# Design review: a minibinder for a Burkholderiaceae beta-helix protein

The starting design is a 74-residue minibinder that rests one strand and one helix against a right-handed parallel beta-helix repeat-containing protein from Burkholderiaceae.

Target sequence, possibly a single domain: MVLDTSFGVKGDGTTNDRKALQAAIDGSVGQILLITGKSRIDMAGLDLRNKSHIRFADGASIKLLSYNAEVYQMIRVWDVDGVVIENAYIDGSKELNSSKTGEWGMGISINGATNLTIDGATTINCWGDGIYLDNSCSGSNAYSKNITINNHHAIGCRRQGMSVGSVSGLTLNSPIWENIGGTAPGAGIDFEPDNNQTVLENIKINSPTSKNCAGPGIQIWLSSFPSNVKKTVNIAITNHVDQGSKVAAFSVQALPSGSNCTGAITSTNPVWGRSLSSAYIFADWDPSGPKVTVTNPK

Starting binder: MEDIIKIEMKFKKPEIGDKVYEKLEKVFKEKGMDATLEPNKKDGKVSEIIILVNPDSESVEEVFDIFKEIIRSV

Folding the sequences together gives this model.
């Protein structure tokens, strides 16, 4: 175990620790790096490495300094294998952004990562999403694969609690997406591929809570998926609780006819019986596409 | 205020909306479903269907089974 202070990290709530934290990440590969204090960073963000293992001590955090930007990633898990992140507390400082536009400020950005485990992460007040998950952005389009996220809590992020553009093998356990809003769609989680070179394979979401989202609690929007390449879409949701999301608890839309997609999307034992918004929106879906099934709704 | 499960179906192609509504209405009537169907029309064609069901109703799972079947049939 290596302390971040051994690399000159101040953790004092005011000093820009970005360079020191990056040096700590680079110098700690093969060991657990302990984040000990309340660090501030600038918009350059932090890159994790192959086999990076980052643990936050209780009360430790990383918070953005004041900024003016439409795009950032505080933590990048880009094109790396075997990363572990424990007890992260990531604050995107949306109240300190002087920009009036933009939507792509991400707490943890996962692109082309393999064998990733995130345990107990809190991502708050991001200009965009708490967690963003997609293919490699290096031009290879390599899929993110074998991602496990346990007990993620997203609070007050403007665009999504979590976004999934592409993944092969994702397990989410007991996530909470709370008070999401400020820019569309405002979803707890949004499965919305940006192009047809992406996949949504072998996805399990166990016991998610979506709470006071400006959009849907869970959204699946596949307008960019149709192609001549066959795809199998697998998303299994169990024990979803939605509390007061404005658009819907569960929204499945926008897969045009002739999509060349198959598979299954399931929601089992959801609790959606609120009268304030739609429980379930189903629209514009390829009849030959993935089968969408809801079982035992309340 | 009682809990209500509200399902929204939306159709860009109005000919599909009319077919889906016709099928739902027929099946719900034949089975005596404890659920409400509310069509919304644009230009005389069904553009949206609202299904309302009480989560404590004995019909709730059957509503979802019928909904699933009809979606797949169009």
């Amino acid at each position: 175990m290596v302390l971040d202070t051994s690399f000159g990290v101040k953790g004092d709530g005011t000093t820009n620790d970005r360079k020191a934290l990056q040096a700590a990440i680079d110098g700690s590969v093969g060991q657990i790096l302990l984040i000990t204090g309340k660090s501030r960073i600038d918009m350059a963000g932090l890159d994790l490495r192959n086999k990076s293992h980052i643990r936050f001590a209780d009360g430790a955090s990383i918070k953005l300094l004041s900024y003016n930007a439409e795009v950032y990633q505080m933590i990048r898990v880009w094109d790396v294998d075997g990363v572990v992140i424990e007890n992260a507390y990531i604050d995107g400082s949306k109240e300190l952004n002087s920009s009036k536009t933009g939507e792509w400020g991400m707490g943890i950005s996962i692109n082309g990562a393999t064998n990733l485990t995130i345990d107990g992460a809190t991502t708050i007040n991001c200009w965009g999403d708490g967690i963003y998950l997609d293919n490699s952005c290096s031009g290879s389009n390599a899929y993110s694969k074998n991602i496990t996220i346990n007990n993620h809590h997203a609070i007050g992020c403007r665009r999504q609690g979590m976004s999934v553009g592409s993944v092969s093998g994702l397990t989410l356990n007991s996530p909470i997406w709370e008070n999401i809003g400020g820019t569309a769609p405002g979803a707890g989680i949004d499965f919305e591929p940006d192009n047809n070179q992406t996949v949504l394979e072998n996805i399990k979401i166990n016991s998610p809570t979506s709470k006071n989202c400006a959009g849907p609690g869970i959204q699946i929007w596949l307008s960019s998926f149709p192609s001549n390449v066959k795809k199998t879409v697998n998303i299994a949701i169990t024990n979803h609780v939605d509390q007061g999301s404005k658009v819907a608890a569960f929204s499945v839309q926008a897969l045009p006819s002739g999509s060349n997609c198959t598979g299954a999307i399931t929601s089992t034992n959801p609790v959606w019986g609120r009268s304030l918004s739609s429980a379930y929106i189903f629209a514009d879906w390829d009849p030959s596409g993935p089968k969408v099934t809801v079982t035992n709704p309340k | 205020m009682e809990d209500i499960i509200k399902i929204e179906m939306k159709f860009k192609k109005p000919e599909i909306g009319d077919k889906v509504y016709e099928k739902l209405e027929k099946v719900f009537k034949e089975k005596g479903m404890d659920a409400t169907l509310e069509p919304n029309k644009k230009d005389g064609k069904v553009s949206e269907i609202i299904i309302l069901v009480n989560p404590d109703s004995e019909s709730v799972e059957e509503v979802f089974d019928i909904f699933k079947e009809i979606i797949r049939s169009v």

The binder's first strand pairs with the target through backbone hydrogen bonds, from Lys6, Glu8 and Lys10 to target Ala279, Tyr280 and Phe282. Its second helix lays Phe64, Phe67 and Ile71 across an aromatic patch formed by target Trp272, Tyr280 and Phe282. Throughout, residues numbered above 74 belong to the target, and all mutations are in the binder.

Every structure and binding outcome here is a computed prediction, not a measurement.

## 1. Positions 3, 61 and 71

This mutant has glutamate in place of Asp3, glutamine in place of Glu61 and alanine in place of Ile71. Originally, Asp3 grazes target Arg274, Glu61 rests against Asn296, and Ile71 meets Phe282. The mutant is predicted to bind far more strongly than the starting design and becomes the current lead.

Glu3 forms a salt bridge with Arg274 and touches Gly273, plausibly through its longer reach. Gln61 hydrogen-bonds to the backbone of Val294 and Asn296, while Ala71 still contacts Phe282. No single mutation can be given the credit.

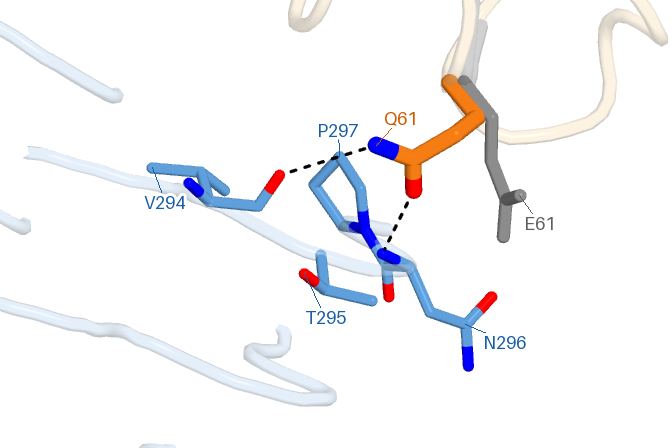
Glutamine in place of Glu61 near target Val294 to Pro297, with the old side chain gray, the new one orange and target residues blue. In every panel, a dashed line is a polar contact in that particular model; a bond that most other predictions lack is treated as absent in the text.

## 2. Position 5

Serine takes the place of Ile5, a strand residue lying against target Ala279, Pro297 and Lys298. Modelling suggests that this greatly hinders recognition, so the lead stands. No reliable bound arrangement emerges; small, polar serine probably cannot supply isoleucine's hydrophobic contact.

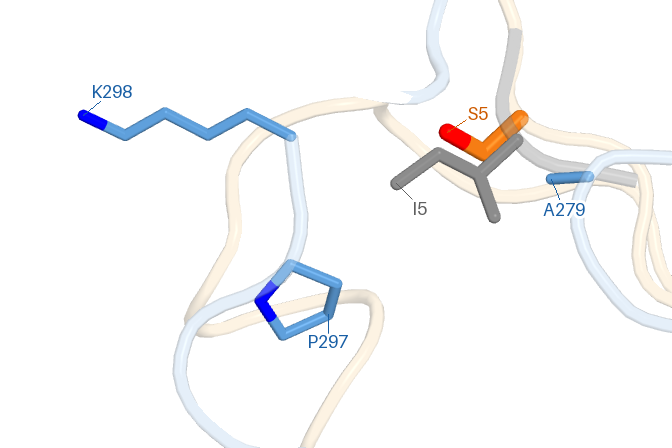
Serine in place of Ile5, overlaid on the earlier pose near target Ala279, Pro297 and Lys298.

## 3. Positions 8, 9 and 67

This mutant puts lysine in place of Glu8, phenylalanine in place of Met9 and leucine in place of Phe67. Glu8 hydrogen-bonds to target Ser278, Met9 touches Phe282, and Phe67 covers Tyr280 and Phe282. Predicted binding is sharply diminished, and all three are dropped. The complex is too uncertain to interpret, and any of the mutations could be responsible.

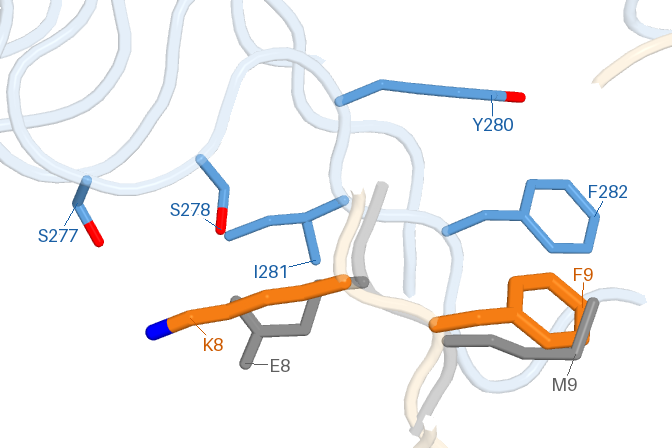
Lysine in place of Glu8 and phenylalanine in place of Met9, overlaid near target Ser278, Ile281 and Phe282.

## 4. Position 9

Asparagine goes in place of Met9, which leans on target Phe282. The prediction is much reduced binding, leaving the lead unchanged. The new contacts are uncertain, but a short polar amide may suit this aromatic neighbourhood poorly.

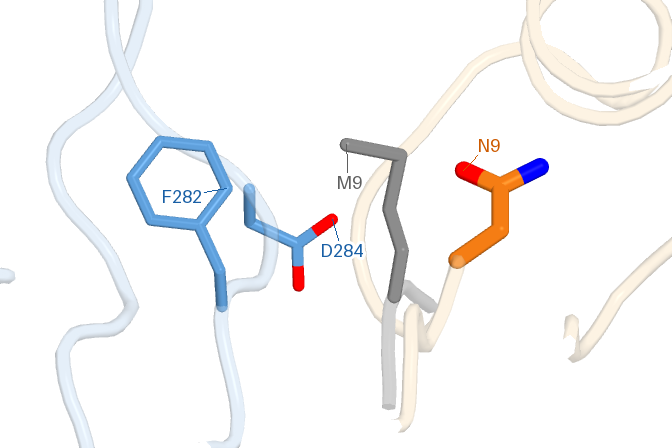
Asparagine in place of Met9, overlaid near target Phe282 and Asp284.

## 5. Position 12

Tyrosine takes the place of Lys12, a loop residue salt-bridged to target Asp284. Modelled in complex, the mutant is seemingly a stronger binder, and it becomes the current lead.

Tyr12 hydrogen-bonds to Gln253 and lies against Ala283 and Asp284, while its backbone bonds to Asp284. A broad ring with a polar tip apparently more than repays the lost charge pair.

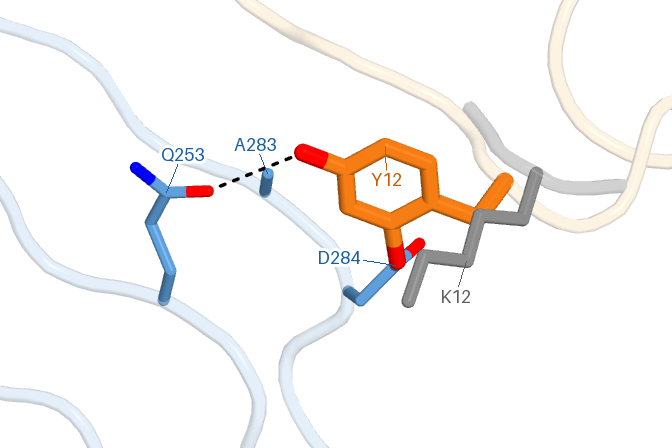
Tyrosine in place of Lys12, with target Gln253, Ala283 and Asp284.

## 6. Position 8

Isoleucine goes in place of Glu8, which sits in the paired strand, hydrogen-bonds to target Ser278 and touches Ile281. In the model this looks like a far worse binder than the current lead, and it is set aside. No dependable pose results. Isoleucine generally suits strands, so the lost side-chain hydrogen bond is a likelier cause.

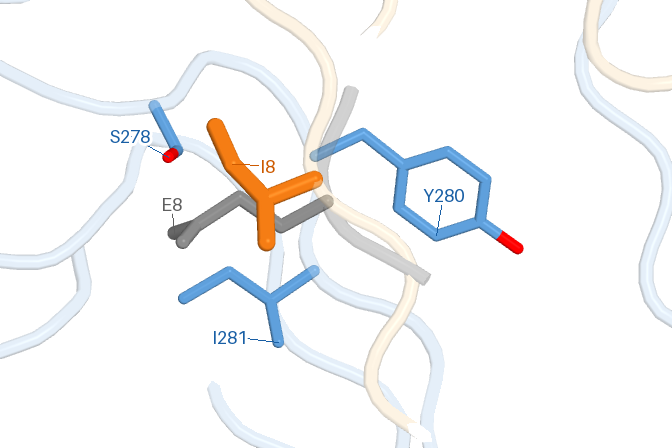
Isoleucine in place of Glu8, overlaid near target Ser278, Tyr280 and Ile281.

## 7. Position 8

Arginine in place of Glu8 reverses the charge beside target Ser278 and Ile281. It seems from the prediction that this mutant binds far less strongly, so Glu8 stays. The binder's placement is unclear. Arginine, like isoleucine, may fall short because its side chain cannot accept a hydrogen bond from Ser278.

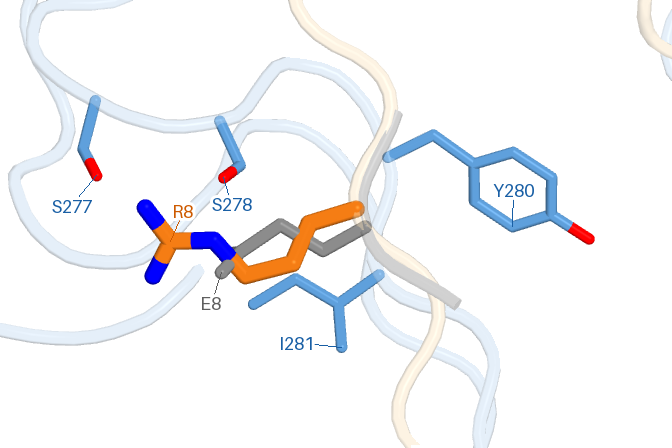
Arginine in place of Glu8, overlaid near target Ser277, Ser278 and Ile281.

## 8. Position 9

Aspartate takes the place of Met9, next to the ring of target Phe282. The model suggests severely hindered recognition, and methionine is retained. There is no trustworthy complex to inspect. As with asparagine, a short polar group may disrupt hydrophobic packing, at the interface or within the binder.

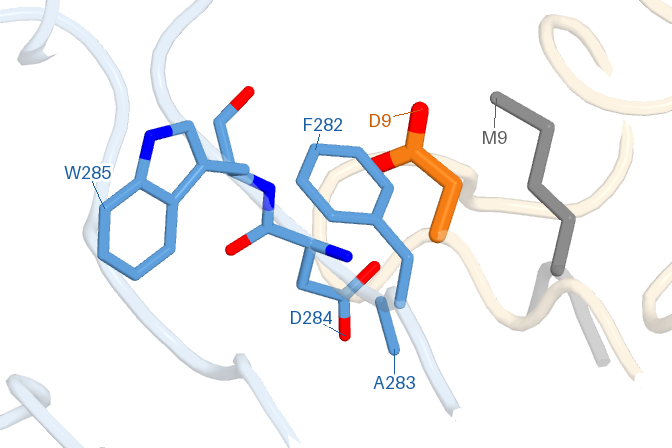
Aspartate in place of Met9, overlaid near target Phe282 to Trp285.

## 9. Position 13

Asparagine goes in place of Lys13, a loop residue that only brushes target Ser257 and Asp284. Computed binding is greatly diminished, and the lead holds. The mutant finds no convincing pose, and lysine's marginal contacts do not explain the loss.

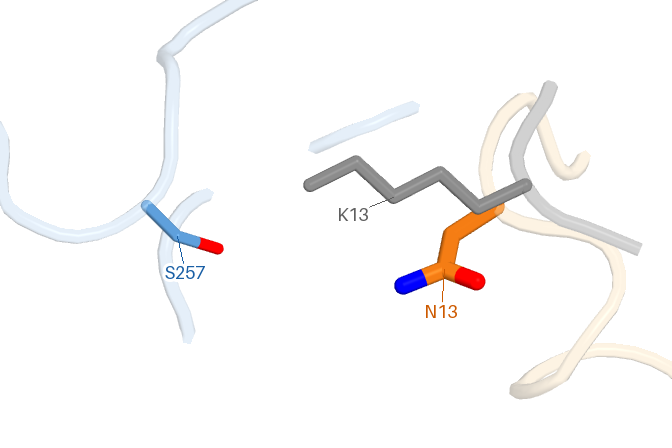
Asparagine in place of Lys13, overlaid near target Ser257.

## 10. Position 64

This mutant has tryptophan in place of Phe64, which nestles among target Trp272, Tyr280, Val294 and Pro297. The prediction is far weaker binding, so it is not kept. Its contacts cannot be assigned, but the double ring is probably too bulky for this hydrophobic site.

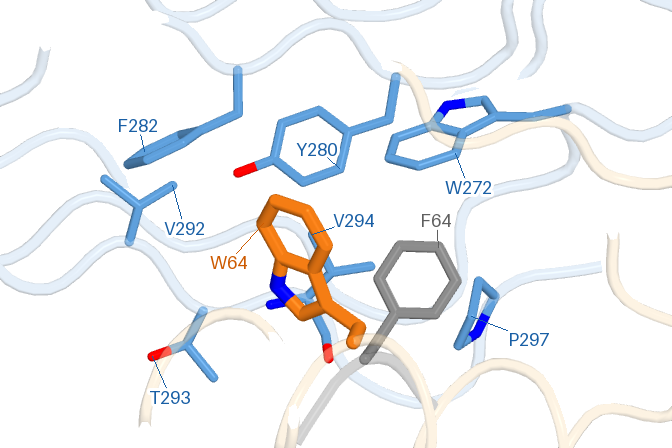
Tryptophan in place of Phe64, overlaid near target Trp272, Tyr280, Val294 and Pro297.

## 11. Position 11

Arginine takes the place of Phe11, a strand residue in glancing contact with target Asp284. As modelled, the mutant is a much weaker binder and is discarded. Its pose is unresolved and the old contact explains little; phenylalanine may instead support the binder's own fold.

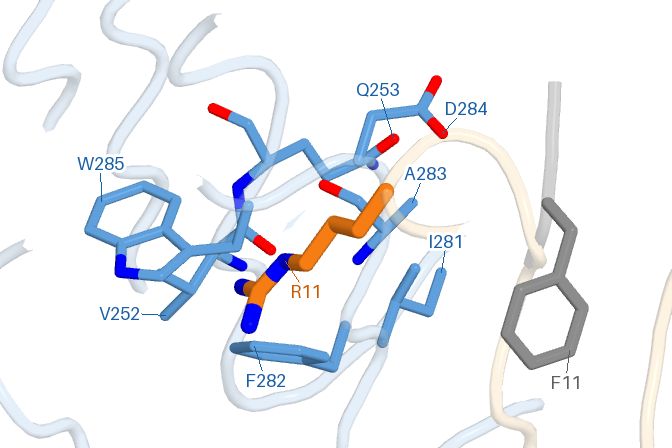
Arginine in place of Phe11, overlaid near target Gln253 and Ile281 to Trp285.

## 12. Position 6

Leucine goes in place of Lys6, which touches target Ser278 and shares backbone bonds with Ala279 and Tyr280. This looks like a far worse binder in the prediction, so Lys6 remains. No clear interface forms. Leucine could make the same backbone bonds, which suggests that lysine's charge or flexibility matters.

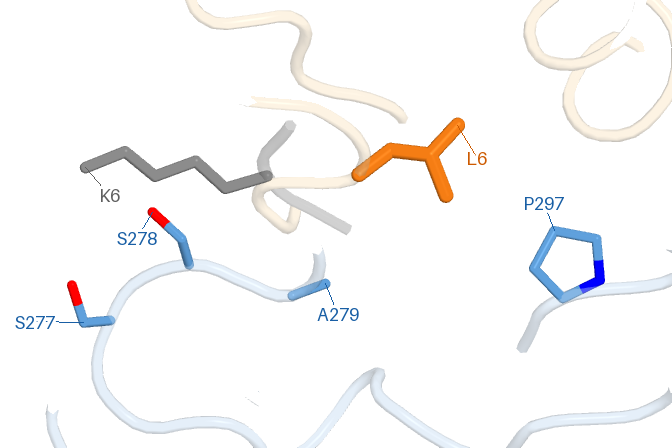
Leucine in place of Lys6, overlaid near target Ser277, Ser278 and Ala279.

## 13. Positions 13, 61 and 72

This mutant combines isoleucine in place of Lys13, arginine in place of Gln61 and alanine in place of Arg72. Lys13 skims target Ser257 and Asp284. Gln61 bonds to the target backbone at Val294 and Asn296, and Arg72 does so at Pro287 and Gly289.

The mutant is expected to bind far less strongly than the current lead and is dropped. It cannot be placed reliably. Losing bonds to the target backbone is a plausible cause, though the three effects cannot be separated.

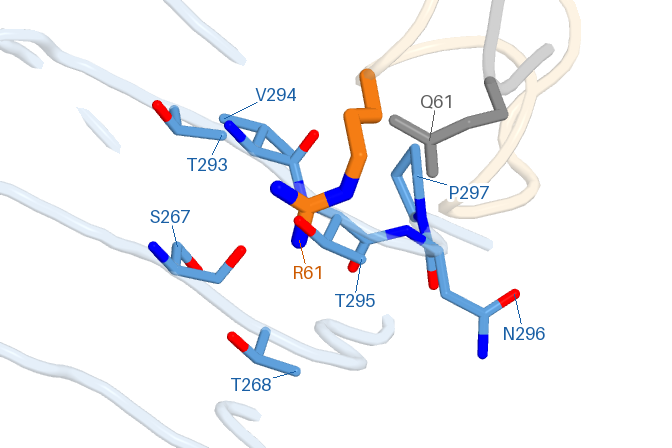
Arginine in place of Gln61, overlaid near target Thr293 to Pro297.

## 14. Position 64

Leucine takes the place of Phe64 amid target Trp272, Tyr280, Val294 and Pro297. Modelling suggests that recognition suffers heavily, so phenylalanine stays. The pose is again uncertain. Taken with tryptophan, this implies that the site needs a phenyl ring's size and shape as well as its hydrophobicity.

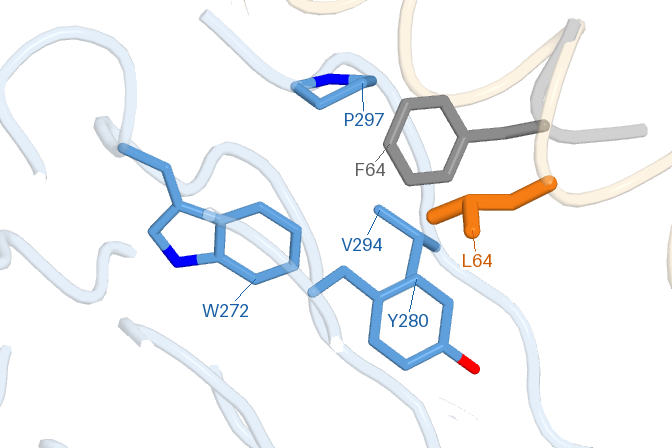
Leucine in place of Phe64, overlaid near target Trp272, Tyr280, Val294 and Pro297.

## 15. Position 68

Glutamine goes in place of Lys68, a helix residue resting on target Thr293. Predicted binding is enhanced, and this mutant becomes the current lead.

Gln68 hydrogen-bonds to Tyr280 and the Val292 backbone and lies against Phe282, which binder Met9 no longer touches. An amide can both donate and accept hydrogen bonds, which likely suits this polar edge of the aromatic patch.

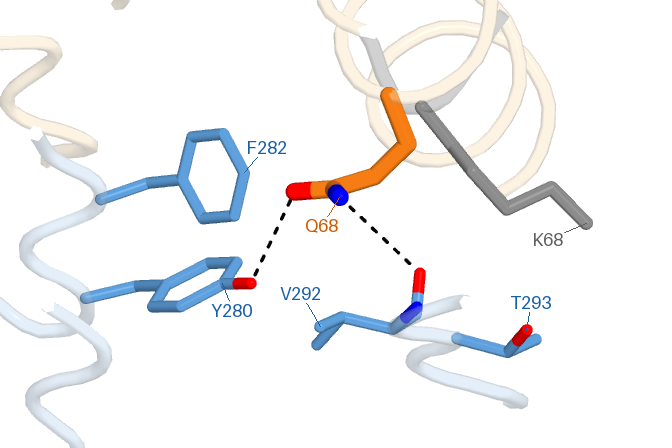
Glutamine in place of Lys68, with target Tyr280, Phe282, Val292 and Thr293.

## 16. Position 71

Leucine takes the place of Ala71, which sits against target Phe282. The modelled mutant looks like a far worse binder than the current lead and is not adopted.

The binder shifts, leaving Leu71 without a consistent target contact. Tyr12 loses its bond to Gln253, Gln68 loses its bond to Tyr280, and Lys10 parts from Ile281. Extra bulk may keep the helix from seating closely, although the starting design does accommodate isoleucine here.

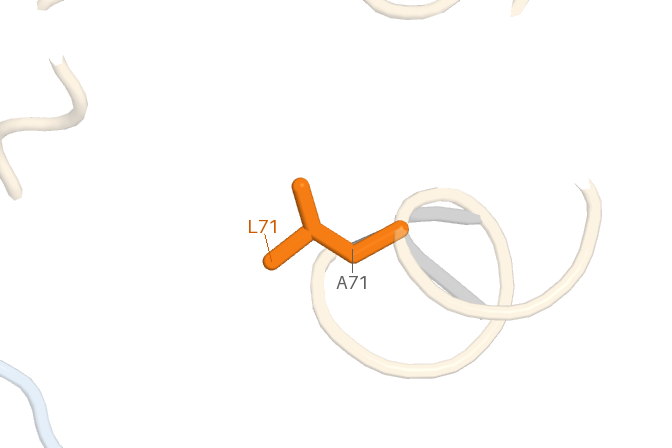
Leucine in place of Ala71, with the earlier binder overlaid on the new pose and no target residue near enough to draw.

## The resulting design

The best design is mutant 15, which carries Glu3, Tyr12, Gln61, Gln68 and Ala71. It is predicted to bind far better than the starting design, with a confidently modelled interface.

Final binder: MEEIIKIEMKFYKPEIGDKVYEKLEKVFKEKGMDATLEPNKKDGKVSEIIILVNPDSESVQEVFDIFQEIARSV

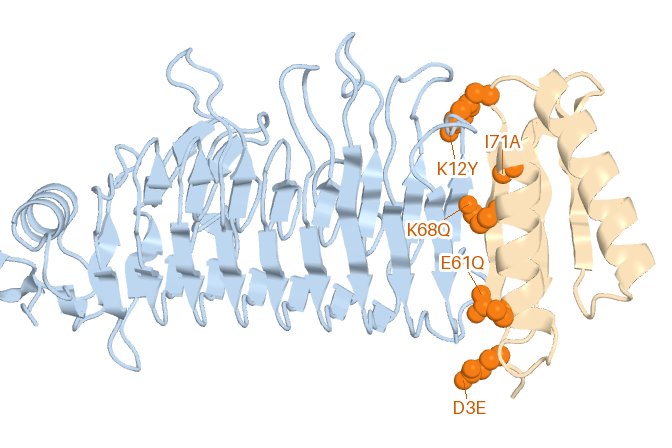
The whole final complex, with the target pale blue, the binder pale orange and side chains that differ from the start as orange spheres.

## What this target wants

The predictions favor a binder strand paired with target Ala279 to Phe282, bearing hydrophobic Ile5, lysine at 6 and glutamate at 8 to bond with Ser278. In the following loop, they prefer tyrosine at 12, reaching Gln253.

On the helix, they favor phenylalanine at 64, with Phe67 beside it on the aromatic patch and an amide at 68 linking Tyr280 and Val292. Gln61 and Arg72 bond to target backbone, Glu3 pairs with Arg274, and small Ala71 fits against Phe282. The benefit of Glu3, Gln61 and Ala71 over their starting residues is seen only as a group.

The predictions disfavor serine at 5, leucine at 6 or 71, isoleucine or arginine at 8, short polar residues at 9, and tryptophan or leucine at 64. They also favor keeping Met9, Phe11 and Lys13, even though these make little contact with the target.